# A nanobody on a Conyzicola universal stress protein

The target is a nucleotide-binding protein of the universal stress (UspA) family from Conyzicola, possibly a single domain of it. The site is a strand and loop flanked by helices, with both greasy and charged side chains on offer.

Target sequence: MDEHGAELADTIVVGHDGSKDGDAAFEVALGLAARLGCALRLVRAWSAETAPHGTLMAGGYVASLAEASASIARVVERDAASRAADHPEVRIDYLARFGQAEAVLIAASSGALMLVVGGRGRGGFASMLLGSVSEQCVRHAHCPVLVVRTEKHGRADRNKERVTS

Starting nanobody: QVQLVESGGGLVQPGGSLRLSCAASGFTLSSRVMSWVRQAPGEGFEWVSSIFIKGGTSDGDSAKGRFTTSRDDAKNTLYLQMSNLQPEDTGVYYCATYDGASLSDDDLSWGQGTQVTVSS

This is the structural model for those sequences.
Amino acid sequence: MDEHGAELADTIVVGHDGSKDGDAAFEVALGLAARLGCALRLVRAWSAETAPHGTLMAGGYVASLAEASASIARVVERDAASRAADHPEVRIDYLARFGQAEAVLIAASSGALMLVVGGRGRGGFASMLLGSVSEQCVRHAHCPVLVVRTEKHGRADRNKERVTS
Amino acid sequence: QVQLVESGGGLVQPGGSLRLSCAASGFTLSSRVMSWVRQAPGEGFEWVSSIFIKGGTSDGDSAKGRFTTSRDDAKNTLYLQMSNLQPEDTGVYYCATYDGASLSDDDLSWGQGTQVTVSS
């Protein structure tokens, strides 16, 4: 519990991808961390295709993986700030790790209290129950997995979106 | 402690095939998520594929349909079978893993890489 804060067994890990389900997952995980008195680790997987704009270059050349990850973690922290303010008592670690989202999150789940993920990512279909990330996490994670969905929109909202596309 | 050594790269013509190997030591390869990563000259790193502890794989867009990731648990070795190689596949290929129990941001382990060059 010393140099890295809370031990991982007392930490909820939550995936970040900027999607609606991902934002809901963060809010749920934050509320749980507050109620349970445990830390929260917000993890963003990244690749060249998915990295936030402007984070992969340093001074006119390609940033190292460490430099890019540090830049991306700052973006994640900035993007999460208003939601994090709802529970200032919760210690939140913001991490970015190079790799495919499911690989990064499954690795991060080792020893964690639980892994919280959104049900669908940015590219999910309306008829899909789980996106590829959440499905792989459910299959392969090393801790309990909580899948958070924004089903408050319901079937009617999904049909409306399909018609108006 | 953890060591990864990539091999099997070389010069190949467009349309050709190569099999890359990654010998792991200091840990049991099947106890972690393993990934292949590449870096083209002057470019950033690109994730190629991953193999999960239970044996399922996930491929990046550039690898789909052309590359197959597998492992030999008895040899503690990871493989990348590449087919239909194109000049855009030129680069240094690394195998990589995270220590899943670590809370450190800098827990990515990878080897020195093996060069793949696709040229006519």

Numbering runs sequentially along each chain, not by an antibody scheme. The binder's framework covers the target's Leu65 and Phe98, CDR1 and CDR2 rest on its Ala103 and Ile106, and CDR3 lies along its Arg97. Every structure and binding effect here is computed, not measured. Each design is compared with the current lead, initially the starting nanobody.

## The loops around the site

The first design swaps Ile53 to Arg in CDR2, where isoleucine rests against the target's His142. Given this swap, the binder is predicted to bind better. The pose shifts, and arginine keeps that contact while hydrogen bonding to the target's His142 and Ser110. A long side chain with a polar tip seems to suit this edge, and the design becomes the current lead.

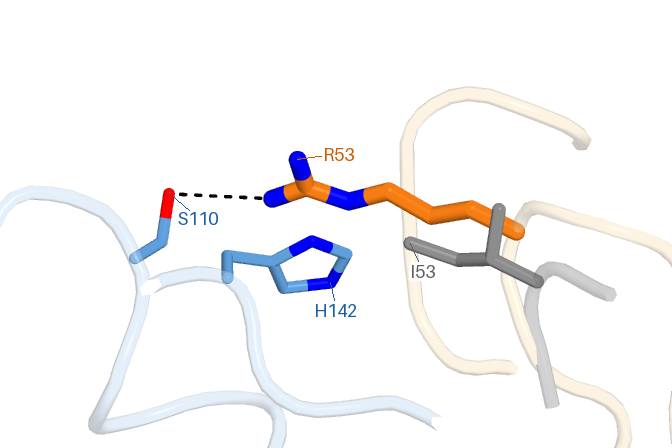
Ile53 to Arg beside the target's Ser110 and His142, with the old side chain gray, the new one orange and target residues blue. Here and below, any dashes link polar atoms that lie close in one sampled model; the text counts only contacts that most of the models share.

In CDR3, Ser104 to Gln replaces a residue that only grazes the target's Arg97. Predicted binding is about unchanged. Glutamine also just brushes Arg97, so its extra length apparently buys nothing, and serine stays.

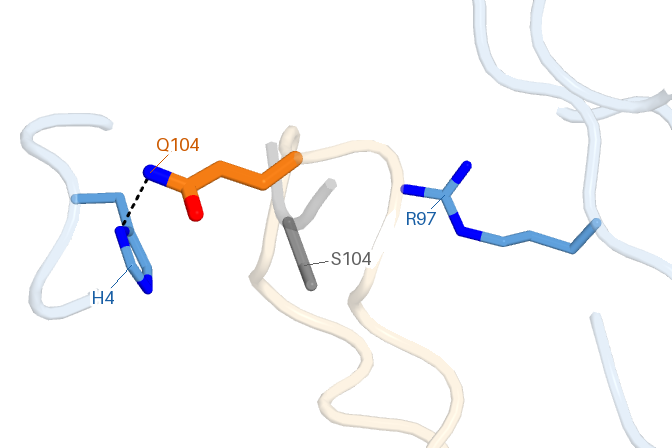
Ser104 to Gln near the target's His4 and Arg97.

Next come Phe52 to Tyr and Gly56 to Asp. The phenylalanine lies against the target's Ile106 and His140, and the glycine skims His140. Under this variant, the interaction is expected to be disfavoured. Tyrosine hydrogen bonds to the target's Gln100 and aspartate to His140, but the pose moves, and the binder's Arg53 and Ser58 each lose a hydrogen bond. The new bonds may not repay that disruption.

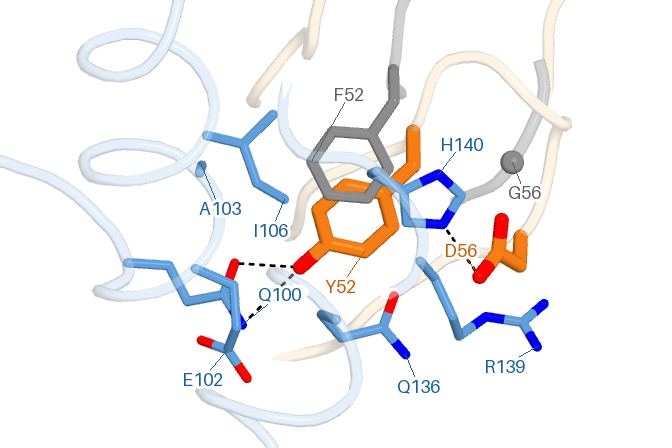
Phe52 to Tyr and Gly56 to Asp near the target's Gln100, Ile106 and His140.

Ser50 to Ile is paired with Tyr98 to Thr. The serine lightly touches the target's Gln100 and Ala103, while the tyrosine hydrogen bonds to the backbone of its Phe98 and presses on Val104 and Ala107. Our model suggests that the pair severely hinders recognition. No reliable pose emerges. Threonine probably lacks tyrosine's reach, though crowding by isoleucine could also matter.

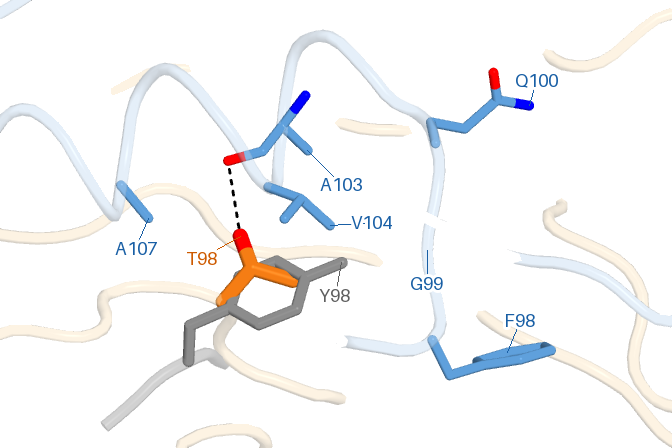
Tyr98 to Thr with the target's Phe98, Val104 and Ala107.

Ser58 to Met and Asp107 to Met replace a serine that hydrogen bonds to the target's Gln100 and Glu102 and an aspartate that now grazes its Arg97. The prediction is strongly unfavorable. Met58 leans on the target's Glu102 and Gln136, Met107 finds no steady partner, and Arg53 loses its bond to the target's His142. Giving up serine's hydroxyl beside polar groups is a plausible cost.

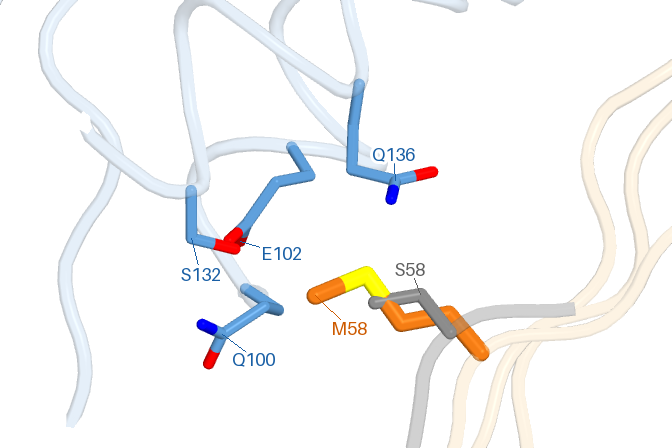
Ser58 to Met near the target's Gln100, Glu102 and Gln136.

## CDR3 along the target's strand

The next design combines Ser102 to Glu with Asp107 to Tyr. Both old residues brush the target's Arg97, and the serine also skims its Arg41 and Leu95. Next to the current lead, this variant is predicted to bind better. The binder's Glu102 makes a backbone hydrogen bond to Arg97. Tyr107 lies against that arginine and hydrogen bonds to the target's Ser69 and Phe98 backbone, apparently bridging helix and strand. Both swaps carry forward.

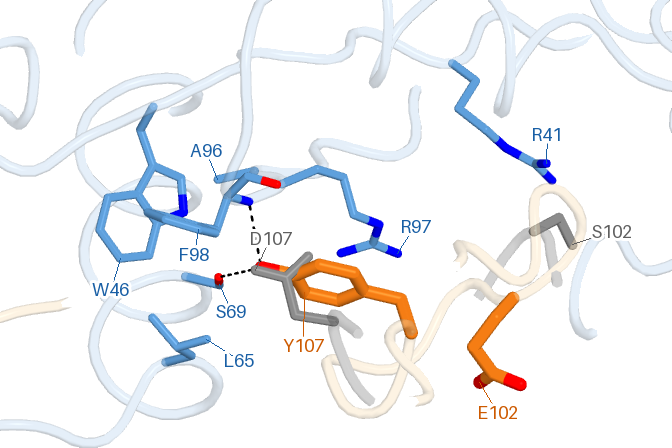
Asp107 to Tyr and Ser102 to Glu around the target's Ser69, Arg97 and Phe98.

Ala101 to Gln comes with Leu103 to Trp. The alanine is just in reach of the target's Arg41, while the leucine contacts its His4, Arg41 and Leu95 and makes a backbone bond to Arg97. With these swaps, the binder is expected to bind worse. Glutamine contributes little contact. Tryptophan settles on the target's Leu95, Arg97 and Ala108 without the backbone bond, and the binder's Asp105 leaves the target's Ala66 and Ala70. The added bulk may unseat the loop.

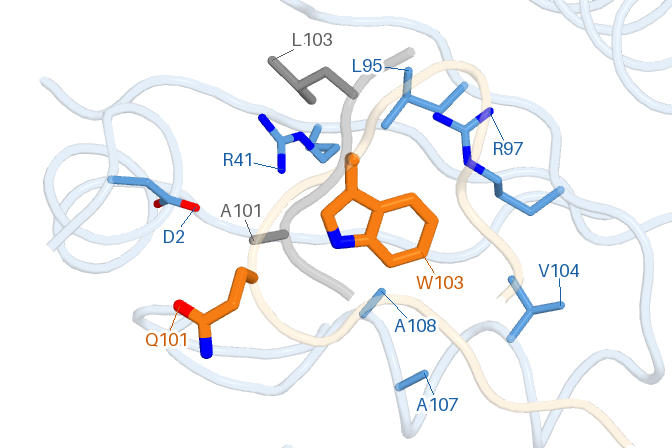
Leu103 to Trp and Ala101 to Gln near the target's Arg41, Leu95 and Arg97.

Tyr107 to Asp, on its own, removes the ring that links the target's Ser69, Arg97 and Phe98. Modelled binding is reduced. Aspartate holds no steady contact, the pose shifts, and the binder's Glu102, Leu103 and Asp105 all lose contacts. This isolates the tyrosine's value and suggests that it steadies the surrounding loop.

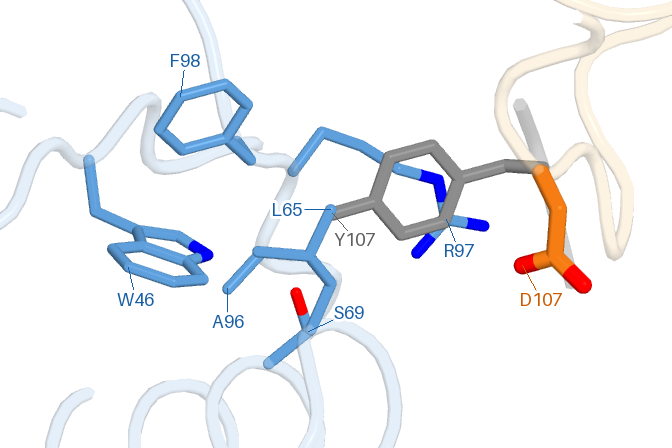
Tyr107 to Asp with the target's Ser69, Arg97 and Phe98.

Now Tyr107 to Asp removes the same bridge alongside Ala101 to Trp, where alanine grazes the target's Arg41. Under this variant, the interaction is expected to be roughly unaffected. Tryptophan covers the target's Arg97, Val104, Ala107 and Ala108 and hydrogen bonds to the Ala107 backbone, while aspartate forms a salt bridge with Arg97. Since aspartate alone is predicted to fare worse, tryptophan seems to compensate. The current lead stands.

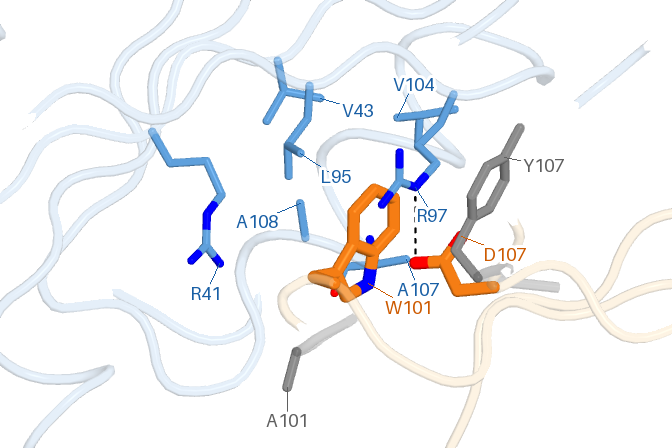
Ala101 to Trp and Tyr107 to Asp near the target's Arg97, Val104 and Ala107.

## The flanking helices

Phe52 to Gln is joined by Asp105 to Lys. The phenylalanine sits on the target's Glu102, Ala103, Ile106 and His140, and the aspartate on its Ala66 and Ala70. Our model suggests that these swaps greatly hinder recognition. There is no dependable pose to inspect. Losing a ring over a greasy patch could be responsible, as could bringing a positive charge near the target's Arg97.

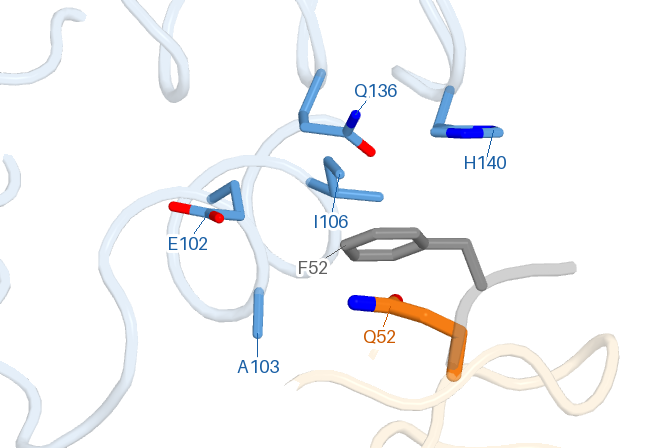
Phe52 to Gln with the target's Ala103, Ile106 and His140.

Phe52 to Trp enlarges that same ring, while Tyr98 to Arg replaces the residue touching the target's Phe98, Val104 and Ala107. The computed verdict is strongly unfavorable. Again the pose is uncertain. Tryptophan may be too large, or arginine's charge may sit badly on a nonpolar surface.

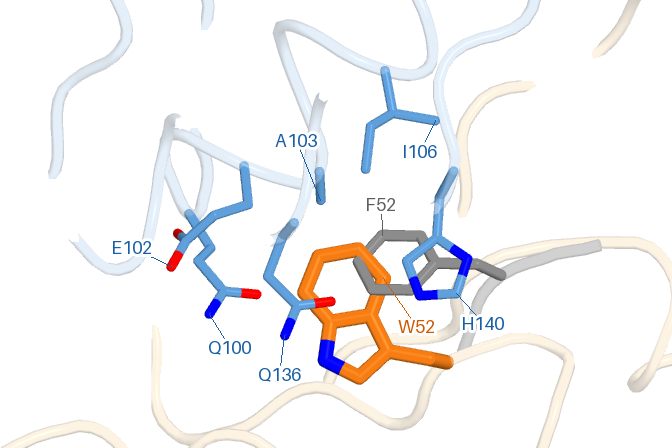
Phe52 to Trp near the target's Ala103, Ile106 and His140.

Phe52 to Tyr returns on that helical patch, this time with Lys54 to Tyr, where lysine has no steady target contact. Next to the current lead, the variant is predicted to bind better. Tyr52 retains the target's Ala103, Ile106 and His140, and Tyr54 has no steady partner either. Elsewhere, Tyr107 rests on the target's Ser69, while Ser58 loses its bond to the target's Gln100. The contacts do not really explain the gain, though it hints that Asp56 was the trouble in the earlier Tyr52 design. Both tyrosines carry forward.

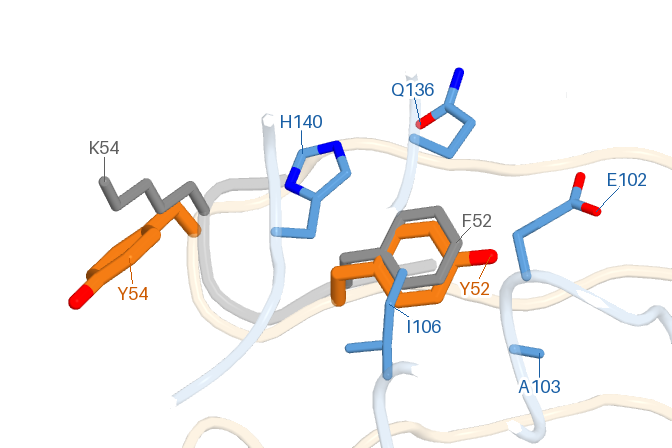
Phe52 to Tyr and Lys54 to Tyr near the target's Ala103, Ile106 and His140.

Ser58 to Arg and Asp105 to Ser replace a hydrogen bond partner of the target's Glu102 and a residue lying on its Ala66, Ser69 and Ala70. Given both, the binder is predicted to bind far worse. Arginine meets the target's Gln100 instead of pairing with the glutamate, and Ser105 keeps only Ala66. The binder's Trp47 also loses the target's Phe98 and Gly99, so a long residue at 58 may pry the framework away.

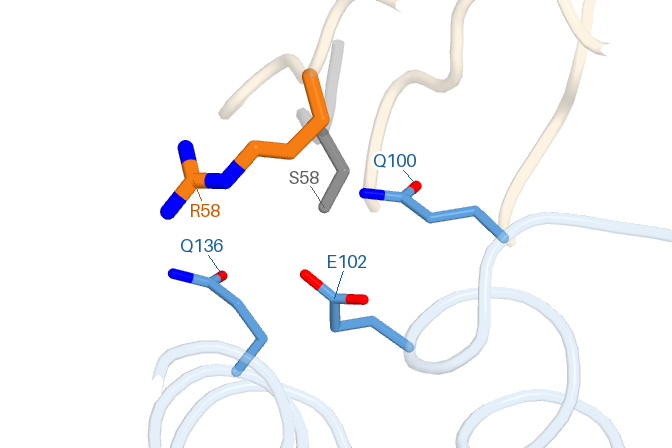
Ser58 to Arg with the target's Gln100, Glu102 and Gln136.

## CDR3 around the target's Arg97

Tyr107 to Arg replaces the bridge between the target's Ser69 and Phe98, and Leu108 to Phe changes a residue that skims its Leu65. Predicted binding falls sharply. No convincing pose is found. Repulsion from the target's Arg97 is one possible cause, although the phenylalanine's share is unknown.

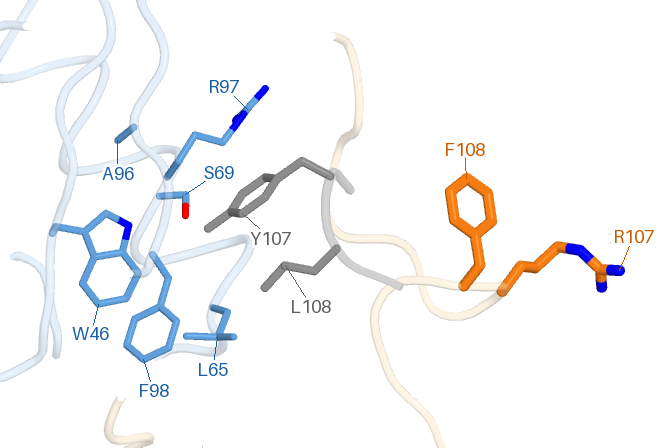
Tyr107 to Arg and Leu108 to Phe, laid onto the earlier design's pose, near the target's Leu65 and Arg97.

Ala101 to Trp and Tyr107 to Asp are tried again on the current lead, where alanine still grazes the target's Arg41 and tyrosine still bridges helix and strand. This time the interaction is expected to be disfavoured. The salt bridge to the target's Arg97 forms, but tryptophan lacks its earlier hydrogen bond, and the binder's Ser104 and Asp105 lose contacts. The compensation seems to depend on the rest of the binder.

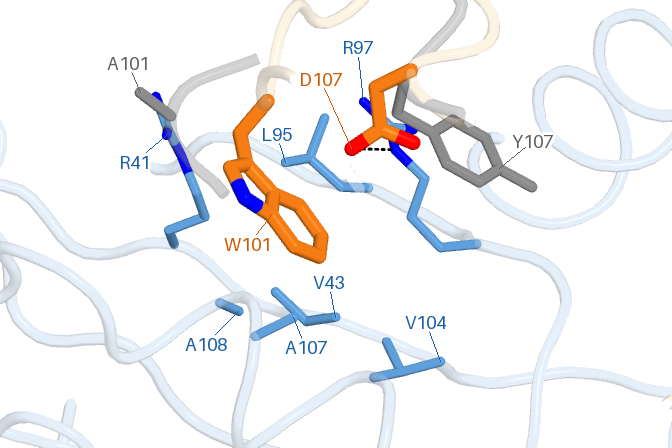
Tyr107 to Asp and Ala101 to Trp around the target's Leu95, Arg97 and Ala107.

Leu103 to Thr shortens a side chain resting on the target's Arg41, Asp93 and Leu95, while Tyr107 to Asp again removes the bridging ring. Our model suggests that this hinders recognition. Threonine makes no steady contact, and although aspartate pairs with the target's Arg97, the binder's Glu102 and Asp105 lose their hold. One salt bridge appears a poor trade for that much packing.

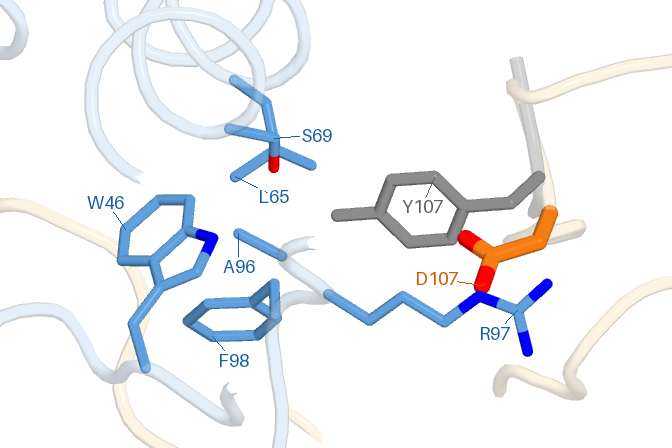
Tyr107 to Asp beside the target's Ser69, Arg97 and Phe98.

## The base of CDR2

Ser50 to Gln enlarges a residue that only just reaches the target's Ala103. The prediction is strongly unfavorable. Glutamine presses on Ala103, the pose shifts, and the binder's Trp47 loses the target's Phe98 and Gly99. There seems to be little room here, which would also fit the earlier Ile50 design.

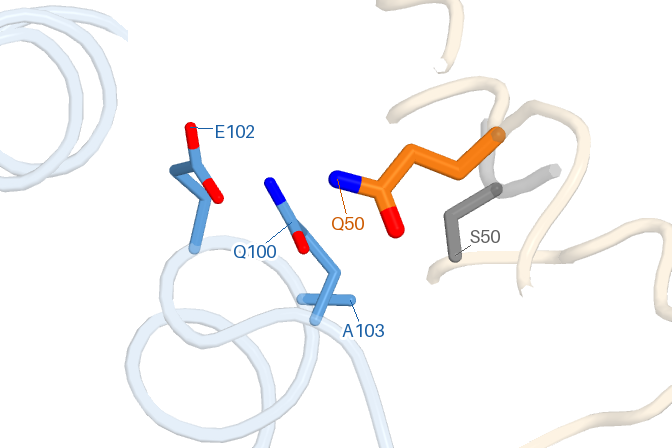
Ser50 to Gln near the target's Gln100, Glu102 and Ala103.

## The whole interface

The best design carries Phe52 to Tyr, Ile53 to Arg, Lys54 to Tyr, Ser102 to Glu and Asp107 to Tyr. It is predicted to bind far better than the start, with a confidently modelled interface.

Final nanobody: QVQLVESGGGLVQPGGSLRLSCAASGFTLSSRVMSWVRQAPGEGFEWVSSIYRYGGTSDGDSAKGRFTTSRDDAKNTLYLQMSNLQPEDTGVYYCATYDGAELSDDYLSWGQGTQVTVSS

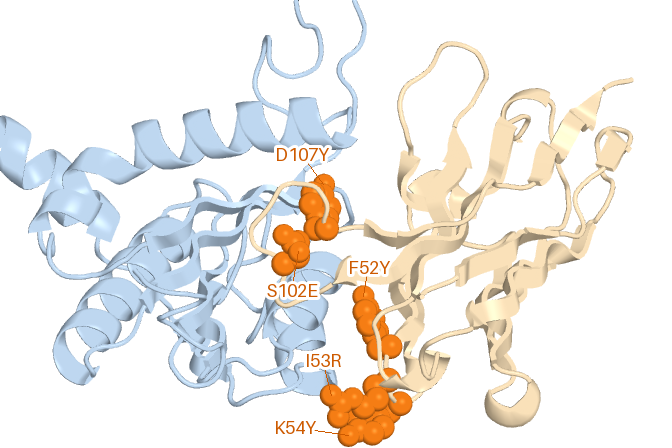
The final complex, with the target pale blue, the binder pale orange and side chains that differ from the start as orange spheres.

The predictions favor a binder whose hydrophobic framework residues, Val37, Phe45, Trp47 and Trp110, cover the target's Leu65 and Phe98. Over the target's Ala103 and Ile106, they favor Val33 and a ring of phenylalanine or tyrosine size at binder position 52, with Arg53 reaching to the target's His142. In CDR3, they favor tyrosines at 98 and 107, each combining packing with a hydrogen bond to the target's Phe98 backbone. Nearby, the binder's Leu103 rests on the strand, its Asp105 on the helix, and its backbone bonds to the target's Arg97.

They favor keeping binder positions 50 and 58 small, and avoiding aspartate in place of Tyr107 even when it offers a salt bridge. Positive charges at 98, 105 and 107 also look risky, though each is tested only alongside another swap.